Designing a nanobody against a cytochrome c domain-containing protein

The target is a cytochrome c domain-containing protein from unclassified Nitrospirota: MSCSCVSRATAGSALAAGNKAEGAKVYKQQCAACHGDTGKGDGPSAKTLKPAPTNLTDAKLMSSRSDADLAKIVKDGGAKHGKSPLMPGLGATWSKQQMDDMVAHMRDLCKCQGKK

The starting nanobody, numbered sequentially along its chain: QVQLVESGGGSVQAGGSLRLSCAASGNTSGLRVMGWFRQGPGKEREGVASIDLKTGSIYYTDSVKGRFTISQDNAKNTIYLQMNSLKPEDTAMYFCAGFAFDYVPDLGPQARIYWGRGTQVTVSS

A model of the two together, with the target as the first chain:
Amino acid sequence: MSCSCVSRATAGSALAAGNKAEGAKVYKQQCAACHGDTGKGDGPSAKTLKPAPTNLTDAKLMSSRSDADLAKIVKDGGAKHGKSPLMPGLGATWSKQQMDDMVAHMRDLCKCQGKK
Amino acid sequence: QVQLVESGGGSVQAGGSLRLSCAASGNTSGLRVMGWFRQGPGKEREGVASIDLKTGSIYYTDSVKGRFTISQDNAKNTIYLQMNSLKPEDTAMYFCAGFAFDYVPDLGPQARIYWGRGTQVTVSS
């Protein structure tokens, strides 16, 4: 009997040059309270927010944004991009790899690709 | 875990000034953003100003730019809103809000939003 977990192959993680599993871990800790564990904008803190947190599973909306657009929002924070003034620019202190990981997770949430 | 207490509200004639304060207490080590929201009569709550305590990035809604200034006093865990050239449309309940990371054993830092009770600002024409 193997002492390790059975790994499932996951297609597509390399397309965004990021590690979506690492992005998901950070997302759970730093984003999910507002955006929800599955990205639907329904986190425990979402009820009091104006505007409401973006539904990151909305493939039409998310496809209209390039990976660079997403990175800029995460880097600048919500206030500069028409989101909640309370959404911090968490990515301002992240490495490029950390940002790539988060973008990969966000693409996994929407099951989509961004425009070029 | 964080308490936010506003003060400095009151009544003033149009063109006047007020300074709001919001003191944060409790476990404030995880506070990342603080800001001001307001809710006028018959209106929804709206963001007014905020400051990212780590990066120094400041936001103002368009209707207050040039008239309101947000600032912080790091030593006192307090933010201020200096409101100059007040107009009757600035009349509202003003709320302090905070975005914080609260440490939770086994889960690590978890993001939370905190609200104060509000302080009334009334601007007479």

All structures and effects described here are computed predictions, unverified by measurement.

1. The starting design is the current lead. In its CDR3, P109 grazes the target's Q29, while I113 rests against the target's S45, L49 and L86. Do P109S and I113M leave predicted binding unchanged? No, it goes down, and the pair is dropped. The variant has no reliable pose to inspect. Flexible methionine may fill the site less snugly than branched isoleucine, or losing proline may loosen the loop.

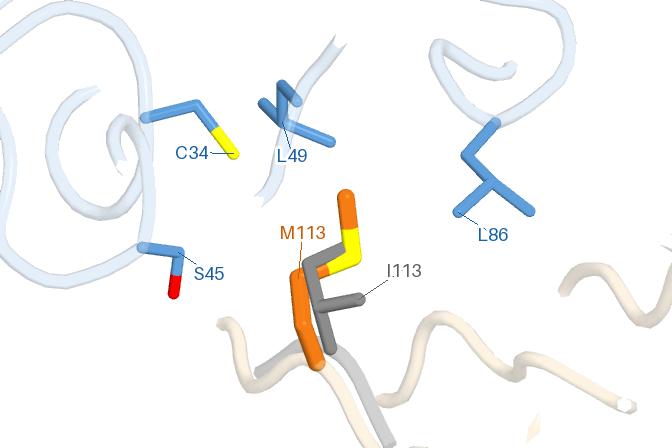
The binder's I113M is shown near the target's C34, S45, L49 and L86, with the old side chain gray, the new one orange and target residues blue. Only one of the repeated predictions is pictured each time, with dashes for its possible hydrogen bonds; the description keeps to bonds found in a majority of the models.

2. The binder's T55, in CDR2, brushes the target's A92, and its L107, in CDR3, has no lasting contact. Do T55Y and L107I reduce the predicted hold on the target? Yes, the hold weakens, so neither is kept. The variant cannot be placed with confidence, which leaves the cause open, though tyrosine may be too bulky for this edge of the site.

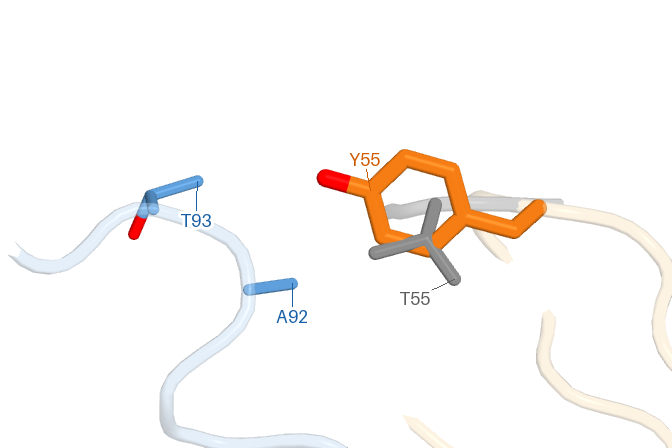
The binder's T55Y appears beside the target's A92 and T93.

3. In CDR2, S50 lies against the target's P85 and hydrogen-bonds to its backbone, while D52 just reaches the target's P88 and G89. Would you call S50R with D52E a gain or a loss for predicted binding? Seemingly a loss, and the current lead stays. No dependable pose emerges. Both side chains grow, and a long, charged arginine plausibly fits poorly where serine sits close to a proline.

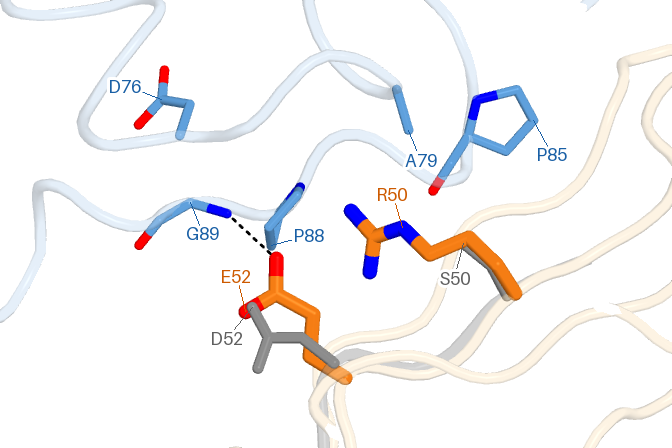
The binder's S50R and D52E are drawn with the target's D76, A79, P85, P88 and G89.

4. Neither Y103 nor L107 in CDR3 touches the target steadily. Are Y103P and L107T tolerated without loss of predicted affinity? Yes, it is about unchanged, and the current lead remains. That would suit two side chains outside the interface, but the variant's pose is uncertain, so the evidence for tolerance is weak.

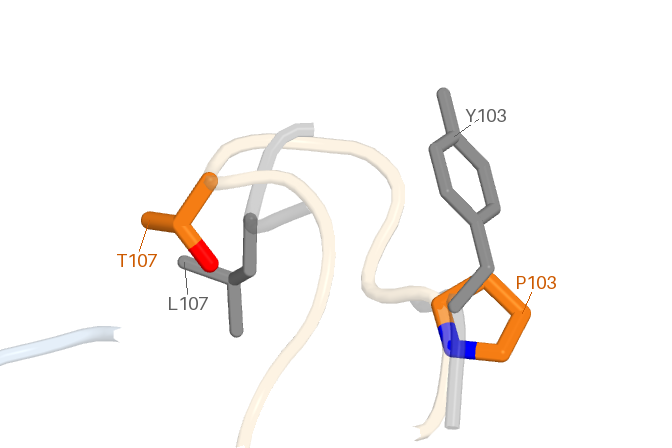
The binder's L107T and Y103P are shown with no target residue close enough to draw.

5. M34 in CDR1 makes no regular contact, whereas Y59 in CDR2 leans on the target's A79 and P85. Suppose we say that a variant with M34L and Y59W is predicted to bind about as well as the current lead. True or false? False; it binds better in the model and becomes the current lead. L34 stays out of contact, while W59 keeps both neighbours and adds a hydrogen bond to the A79 backbone. The binder's A111 also gains a backbone hydrogen bond with the target's Q29 and contact with Q30, though its I113 leaves L49. Tryptophan's broad ring and NH donor offer a likely explanation, but M34L may contribute.

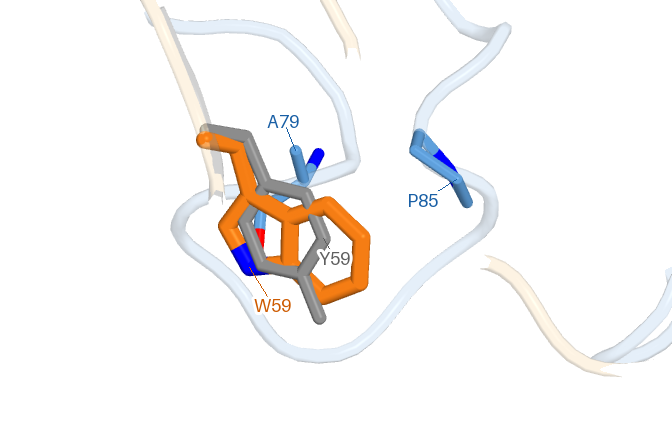
The binder's Y59W sits beside the target's A79 and P85.

6. In CDR3, A97 touches the target's L86, and the backbone of L107 now hydrogen-bonds to the target's Q29. True or false: A97G and L107R change predicted binding very little. False; it improves, and both are carried forward. G97 only skims L86, and R107 has no stable partner here. The binder's W115 now reaches L86 and its I113 regains L49, while its S50 loses its grip on P85 and its A111 loses the bond to Q29. Removing a methyl group may let larger side chains settle around L86, although these mixed changes do not clearly explain the gain.

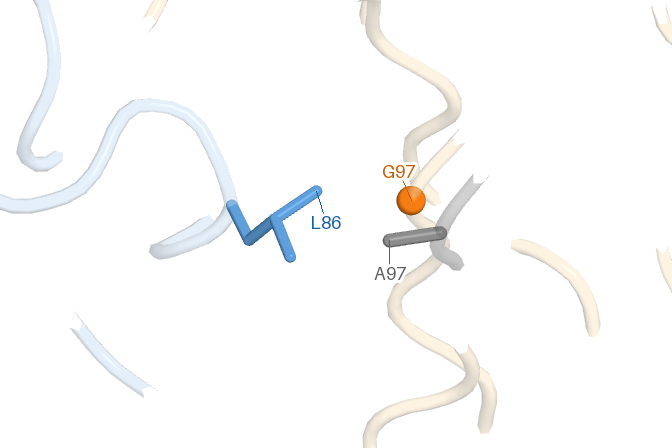
The binder's A97G is drawn next to the target's L86.

7. S57 in CDR2 hydrogen-bonds to the target's K80, and the binder's I113 nestles among the target's C34, S45, L49 and L86. Do S57L and I113D leave predicted binding where it is? No, it falls sharply, and both are discarded. There is no trustworthy pose, but chemistry suggests two costs: leucine's side chain cannot hydrogen-bond, and aspartate brings a charge into a largely nonpolar patch.

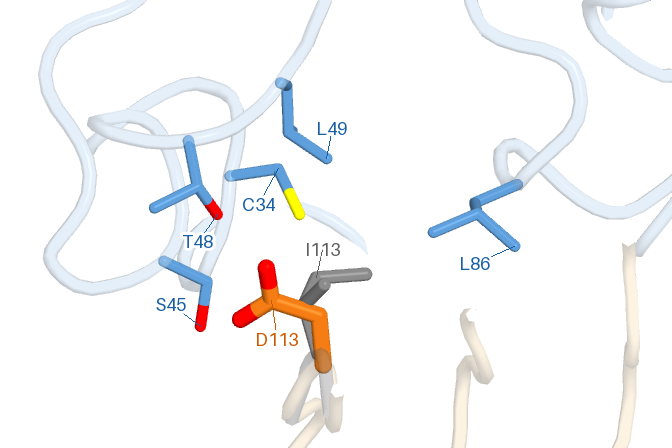
The binder's I113D is shown among the target's C34, S45, T48, L49 and L86.

8. The binder's S50 now only brushes the target's A79 and P85, and G98 in CDR3 grazes the target's L86. Do S50G and G98L loosen the predicted hold? Yes, the hold is reduced, and the current lead stands. G50 falls out of contact, L98 gains no real purchase on L86, and the binder's W59 loses its bond to the A79 backbone. Serine may help support W59, or leucine may disturb the base of CDR3.

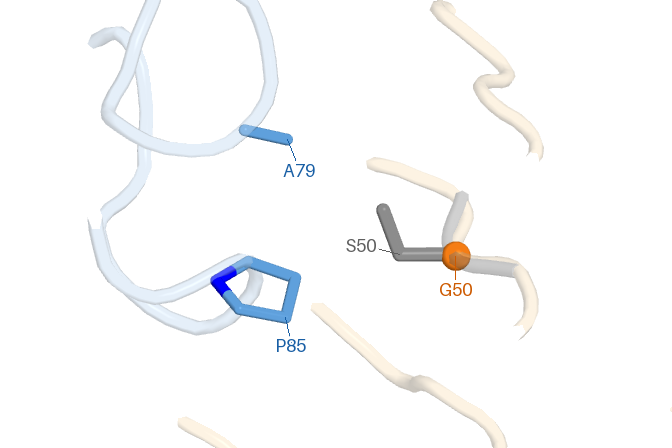
The binder's S50G appears with the target's A79 and P85.

9. In CDR3, F99 covers the target's L86 and P88, and F101 lies against the target's Q30 and L90. Is F99L with F101Y a predicted gain or loss, in your view? Seemingly a gain, and this variant becomes the current lead. Of those partners, L99 keeps only L86, and Y101 keeps Q30 while adding a hydrogen bond to its backbone. The binder's S50 returns to P85, and its A111 forms a backbone hydrogen bond to S45. Meanwhile, its R32 loses a bond to the G89 backbone and its I113 leaves C34 and S45. The new hydrogen bonds may outweigh these losses, but neither mutation is tested alone.

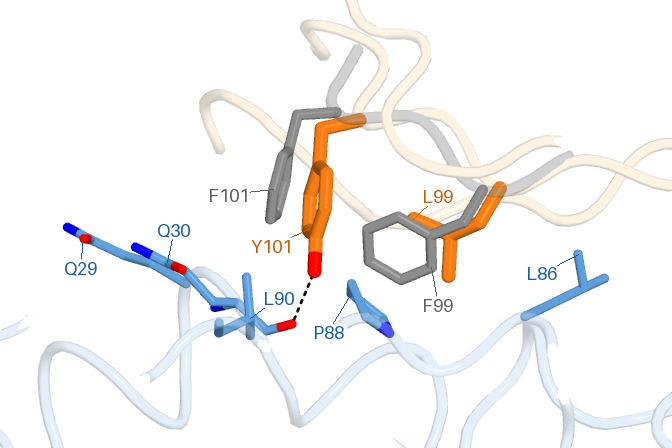
The binder's F101Y and F99L are drawn with the target's Q29, Q30, L86, P88 and L90.

10. The binder's Y101 now bonds to the backbone of the target's Q30, and the backbone of its A111 to the target's S45. Can Y101M and A111K be made without losing predicted affinity? No, a great deal is lost, and the pair is set aside. The model finds no convincing pose. Methionine lacks both the ring and the hydroxyl of tyrosine, and lysine may crowd a place where the backbone approaches the target closely.

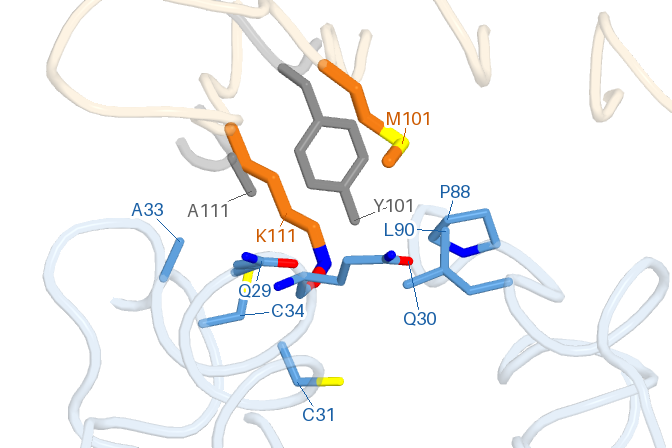
The binder's A111K and Y101M are shown near target residues including Q30, A33, C34 and L90.

11. The binder's W59 spans the target's A79, K80 and P85, with its bond to the A79 backbone, while the binder's P109 skims the target's Q29. A variant with W59S and P109S should match the current lead in predicted binding: true or false? False; it fares far worse and is not kept. S59 only just reaches A79, S109 still skims Q29, and the binder's S50 slips off P85. Losing the large ring and its hydrogen bond is the likeliest cause, though P109S may add to the damage.

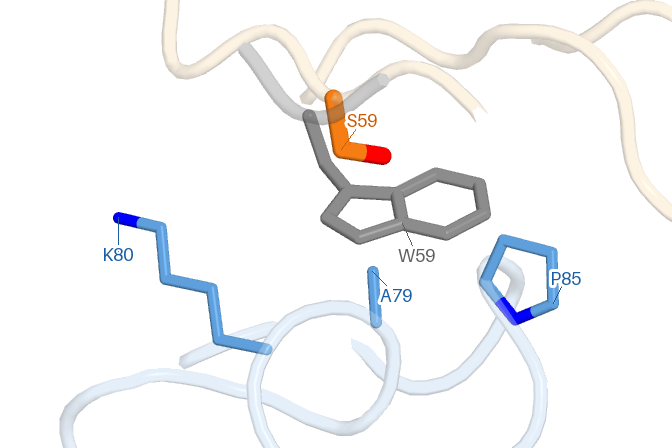
The binder's W59S appears beside the target's A79, K80 and P85.

12. In CDR3, R112 lightly touches the target's S45, and I113 sits against the target's L49 and L86. Is it true that R112L and I113W make little difference to predicted binding? No, it deteriorates greatly, and the current lead is retained. The pose is too uncertain to read. With methionine, aspartate and tryptophan at 113 all appearing in losing pairs, the site may need isoleucine's shape as well as its nonpolar character.

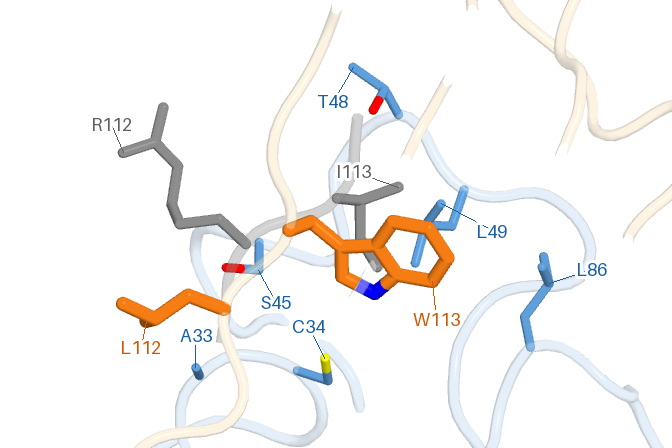
The binder's I113W and R112L are drawn with the target's A33, C34, S45, T48, L49 and L86.

13. The binder's G98 grazes the target's L86, and its L99 presses against that same residue. Is predicted binding unchanged by G98A and L99F? No, it drops steeply, so both are rejected. A98 still only grazes L86, and F99 keeps L86 and even recovers P88, so the contacts do not explain the drop. Since earlier leads carry F99 and step 8 also loses with a larger residue at 98, the loop may need glycine there.

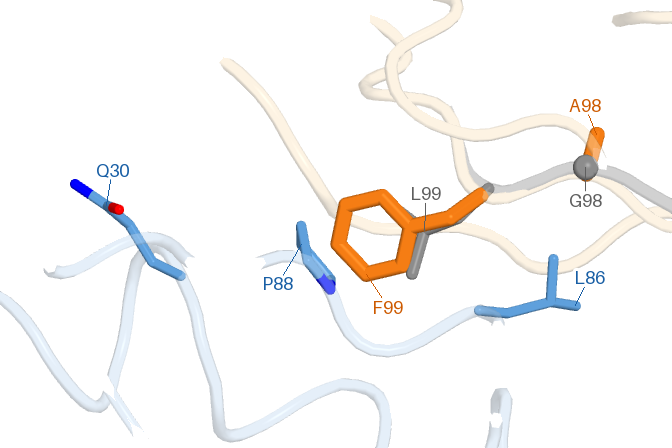
The binder's L99F and G98A are shown with the target's Q30, L86 and P88.

14. In CDR2, L53 has no steady partner, and S57 hydrogen-bonds to the target's K80. Do L53V and S57K weaken the predicted hold? No, it is about the same, and the current lead stays. V53 remains out of contact. K57 bonds to the backbone of the target's D76 and lies along K80, bringing two positive charges close. The binder's R107 likewise nears the target's K28, and its I113 regains S45. Its W59 loses K80 and the A79 bond, and its S50 loses P85. The gains and costs appear to cancel.

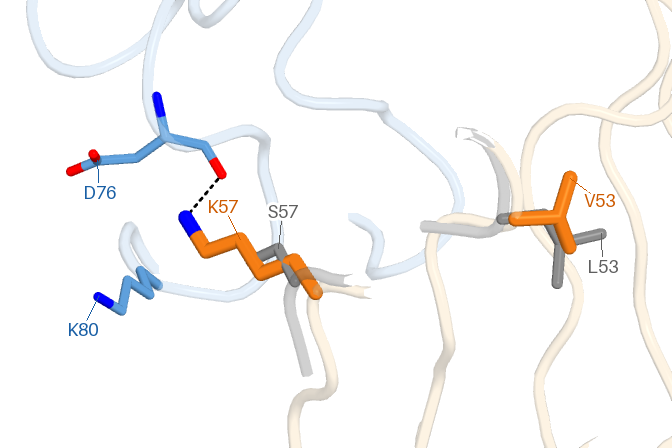
The binder's S57K and L53V appear with the target's D76 and K80.

15. D52 in CDR2 brushes the target's P88 and G89, and I58 brushes the target's K80. Would you expect a gain or a loss in binding from D52S with I58T? The prediction is a large loss, and neither is adopted. S52 drops out of contact, T58 still brushes K80, and the target's P88 trades the binder's R32 for L99. Such modest shifts hardly account for the result; perhaps the original residues help shape CDR2.

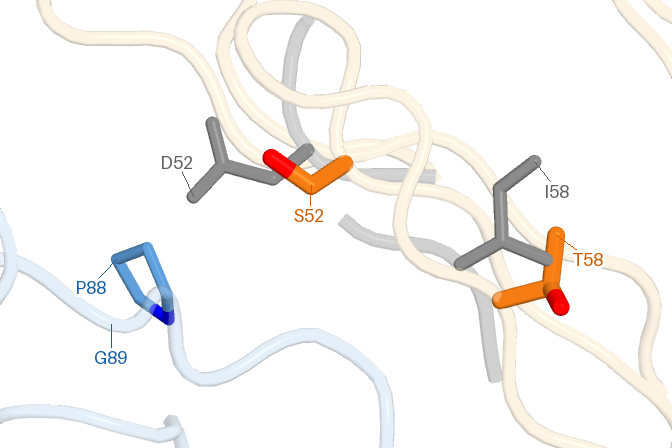
The binder's D52S and I58T are drawn with the target's P88 and G89.

16. The binder's Y101 rests on the target's Q30 and bonds to its backbone, while P105 in CDR3 makes no lasting contact. Are Y101F and P105R tolerated with predicted affinity intact? No, it falls a long way, and the pair is dropped. F101 touches Q30 and L90 without the hydrogen bond, and R105 finds no partner. The binder's L99 shifts from L86 to P88, and its A111 loses the bond to S45. The missing hydroxyl probably matters, but losing proline may also unsettle the loop.

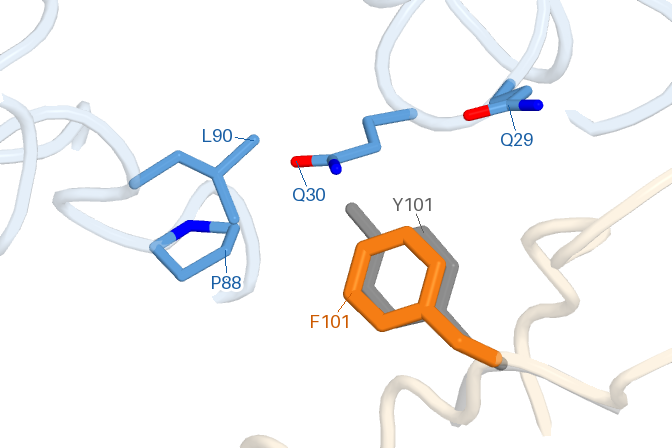
The binder's Y101F is shown beside the target's Q29, Q30, P88 and L90.

17. In CDR3, P109 skims the target's Q29, and Q110 lightly touches the target's K28, Q29 and A33. Suppose we claim that P109I with Q110A about equals the current lead in predicted binding. True or false? False; the variant does better and becomes the current lead. I109 still skims Q29, and A110 just reaches Q29 and A33. These faint contacts do not explain the gain, which might come from a more comfortable loop shape.

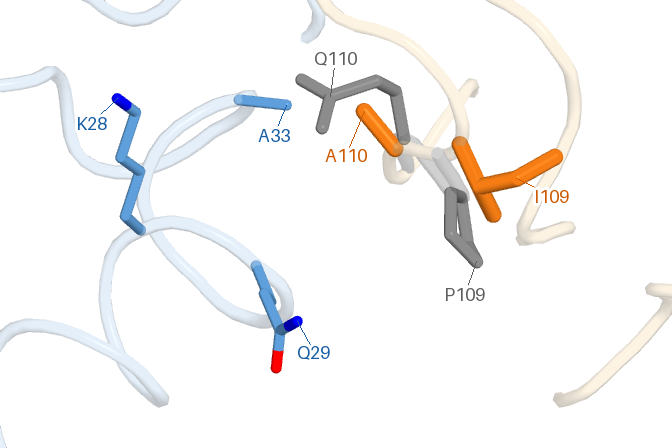
The binder's Q110A and P109I appear with the target's K28, Q29 and A33.

18. The binder's D52 grazes the target's P88 and G89, and its Y101 retains its contact and hydrogen bond with the target's Q30. True or false: D52T and Y101P hardly alter predicted binding. False; it deteriorates badly, and the current lead holds. No credible pose is found. Proline removes tyrosine's ring and hydroxyl and restricts the backbone, though D52T may share the blame, since every replacement at 52 occurs in a losing pair.

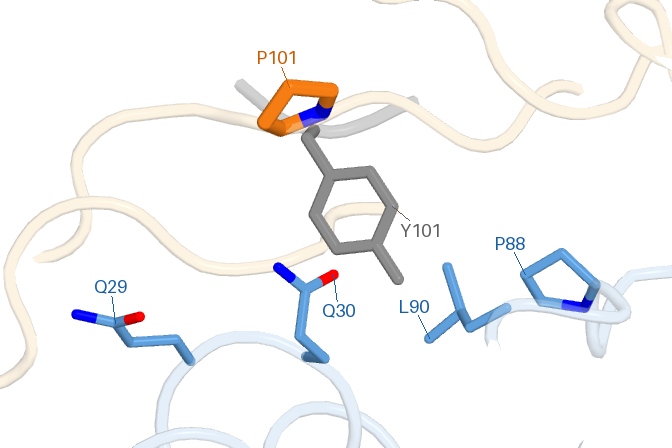
The binder's Y101P is drawn with the target's Q29, Q30, P88 and L90.

The best design is the one from step 17, carrying M34L, Y59W, A97G, F99L, F101Y, L107R, P109I and Q110A. It is predicted to bind far better than the start, with a confidently modelled interface. Its sequence is: QVQLVESGGGSVQAGGSLRLSCAASGNTSGLRVLGWFRQGPGKEREGVASIDLKTGSIWYTDSVKGRFTISQDNAKNTIYLQMNSLKPEDTAMYFCGGLAYDYVPDRGIAARIYWGRGTQVTVSS

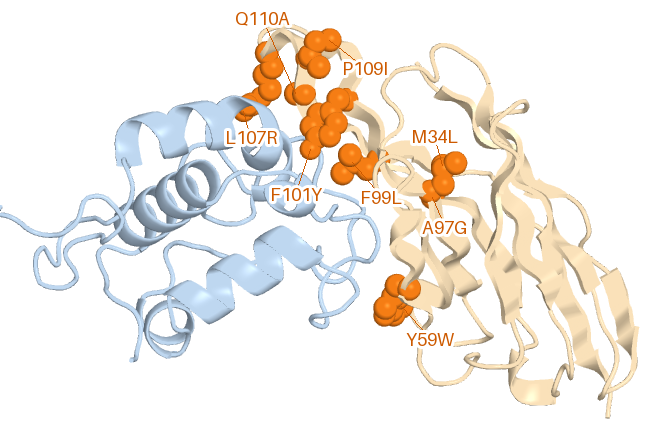
The whole final complex is shown with the target pale blue, the binder pale orange and the side chains that differ from the start as orange spheres.

What does this target want from a binder? The predictions favor nonpolar cover for its P85, L86 and P88 loop. The binder's V33, F37, L99, I113 and W115 surround L86, with R32 and V33 on P88 and F37 and a small S50 on P85. I113 also reaches the target's L49.

Around that core, they favor rings that can also donate hydrogen bonds: the binder's W59 to the target's A79 backbone, Y101 to the Q30 backbone and W115 to T48. The binder's S57 bonds to K80, and its A111 backbone to S45. In the final model, salt bridges join the binder's E44 to the target's K50 and its R107 to the target's D37, with R107 also resting on P44.

Because mutations come in pairs, the cautions are inferences. The predictions favor keeping isoleucine at binder position 113, tryptophan at 59, tyrosine at 101, aspartate at 52 and glycine at 97 and 98. They argue against long, charged side chains at 50 and 111, and especially against a charge or a bulky ring at 113.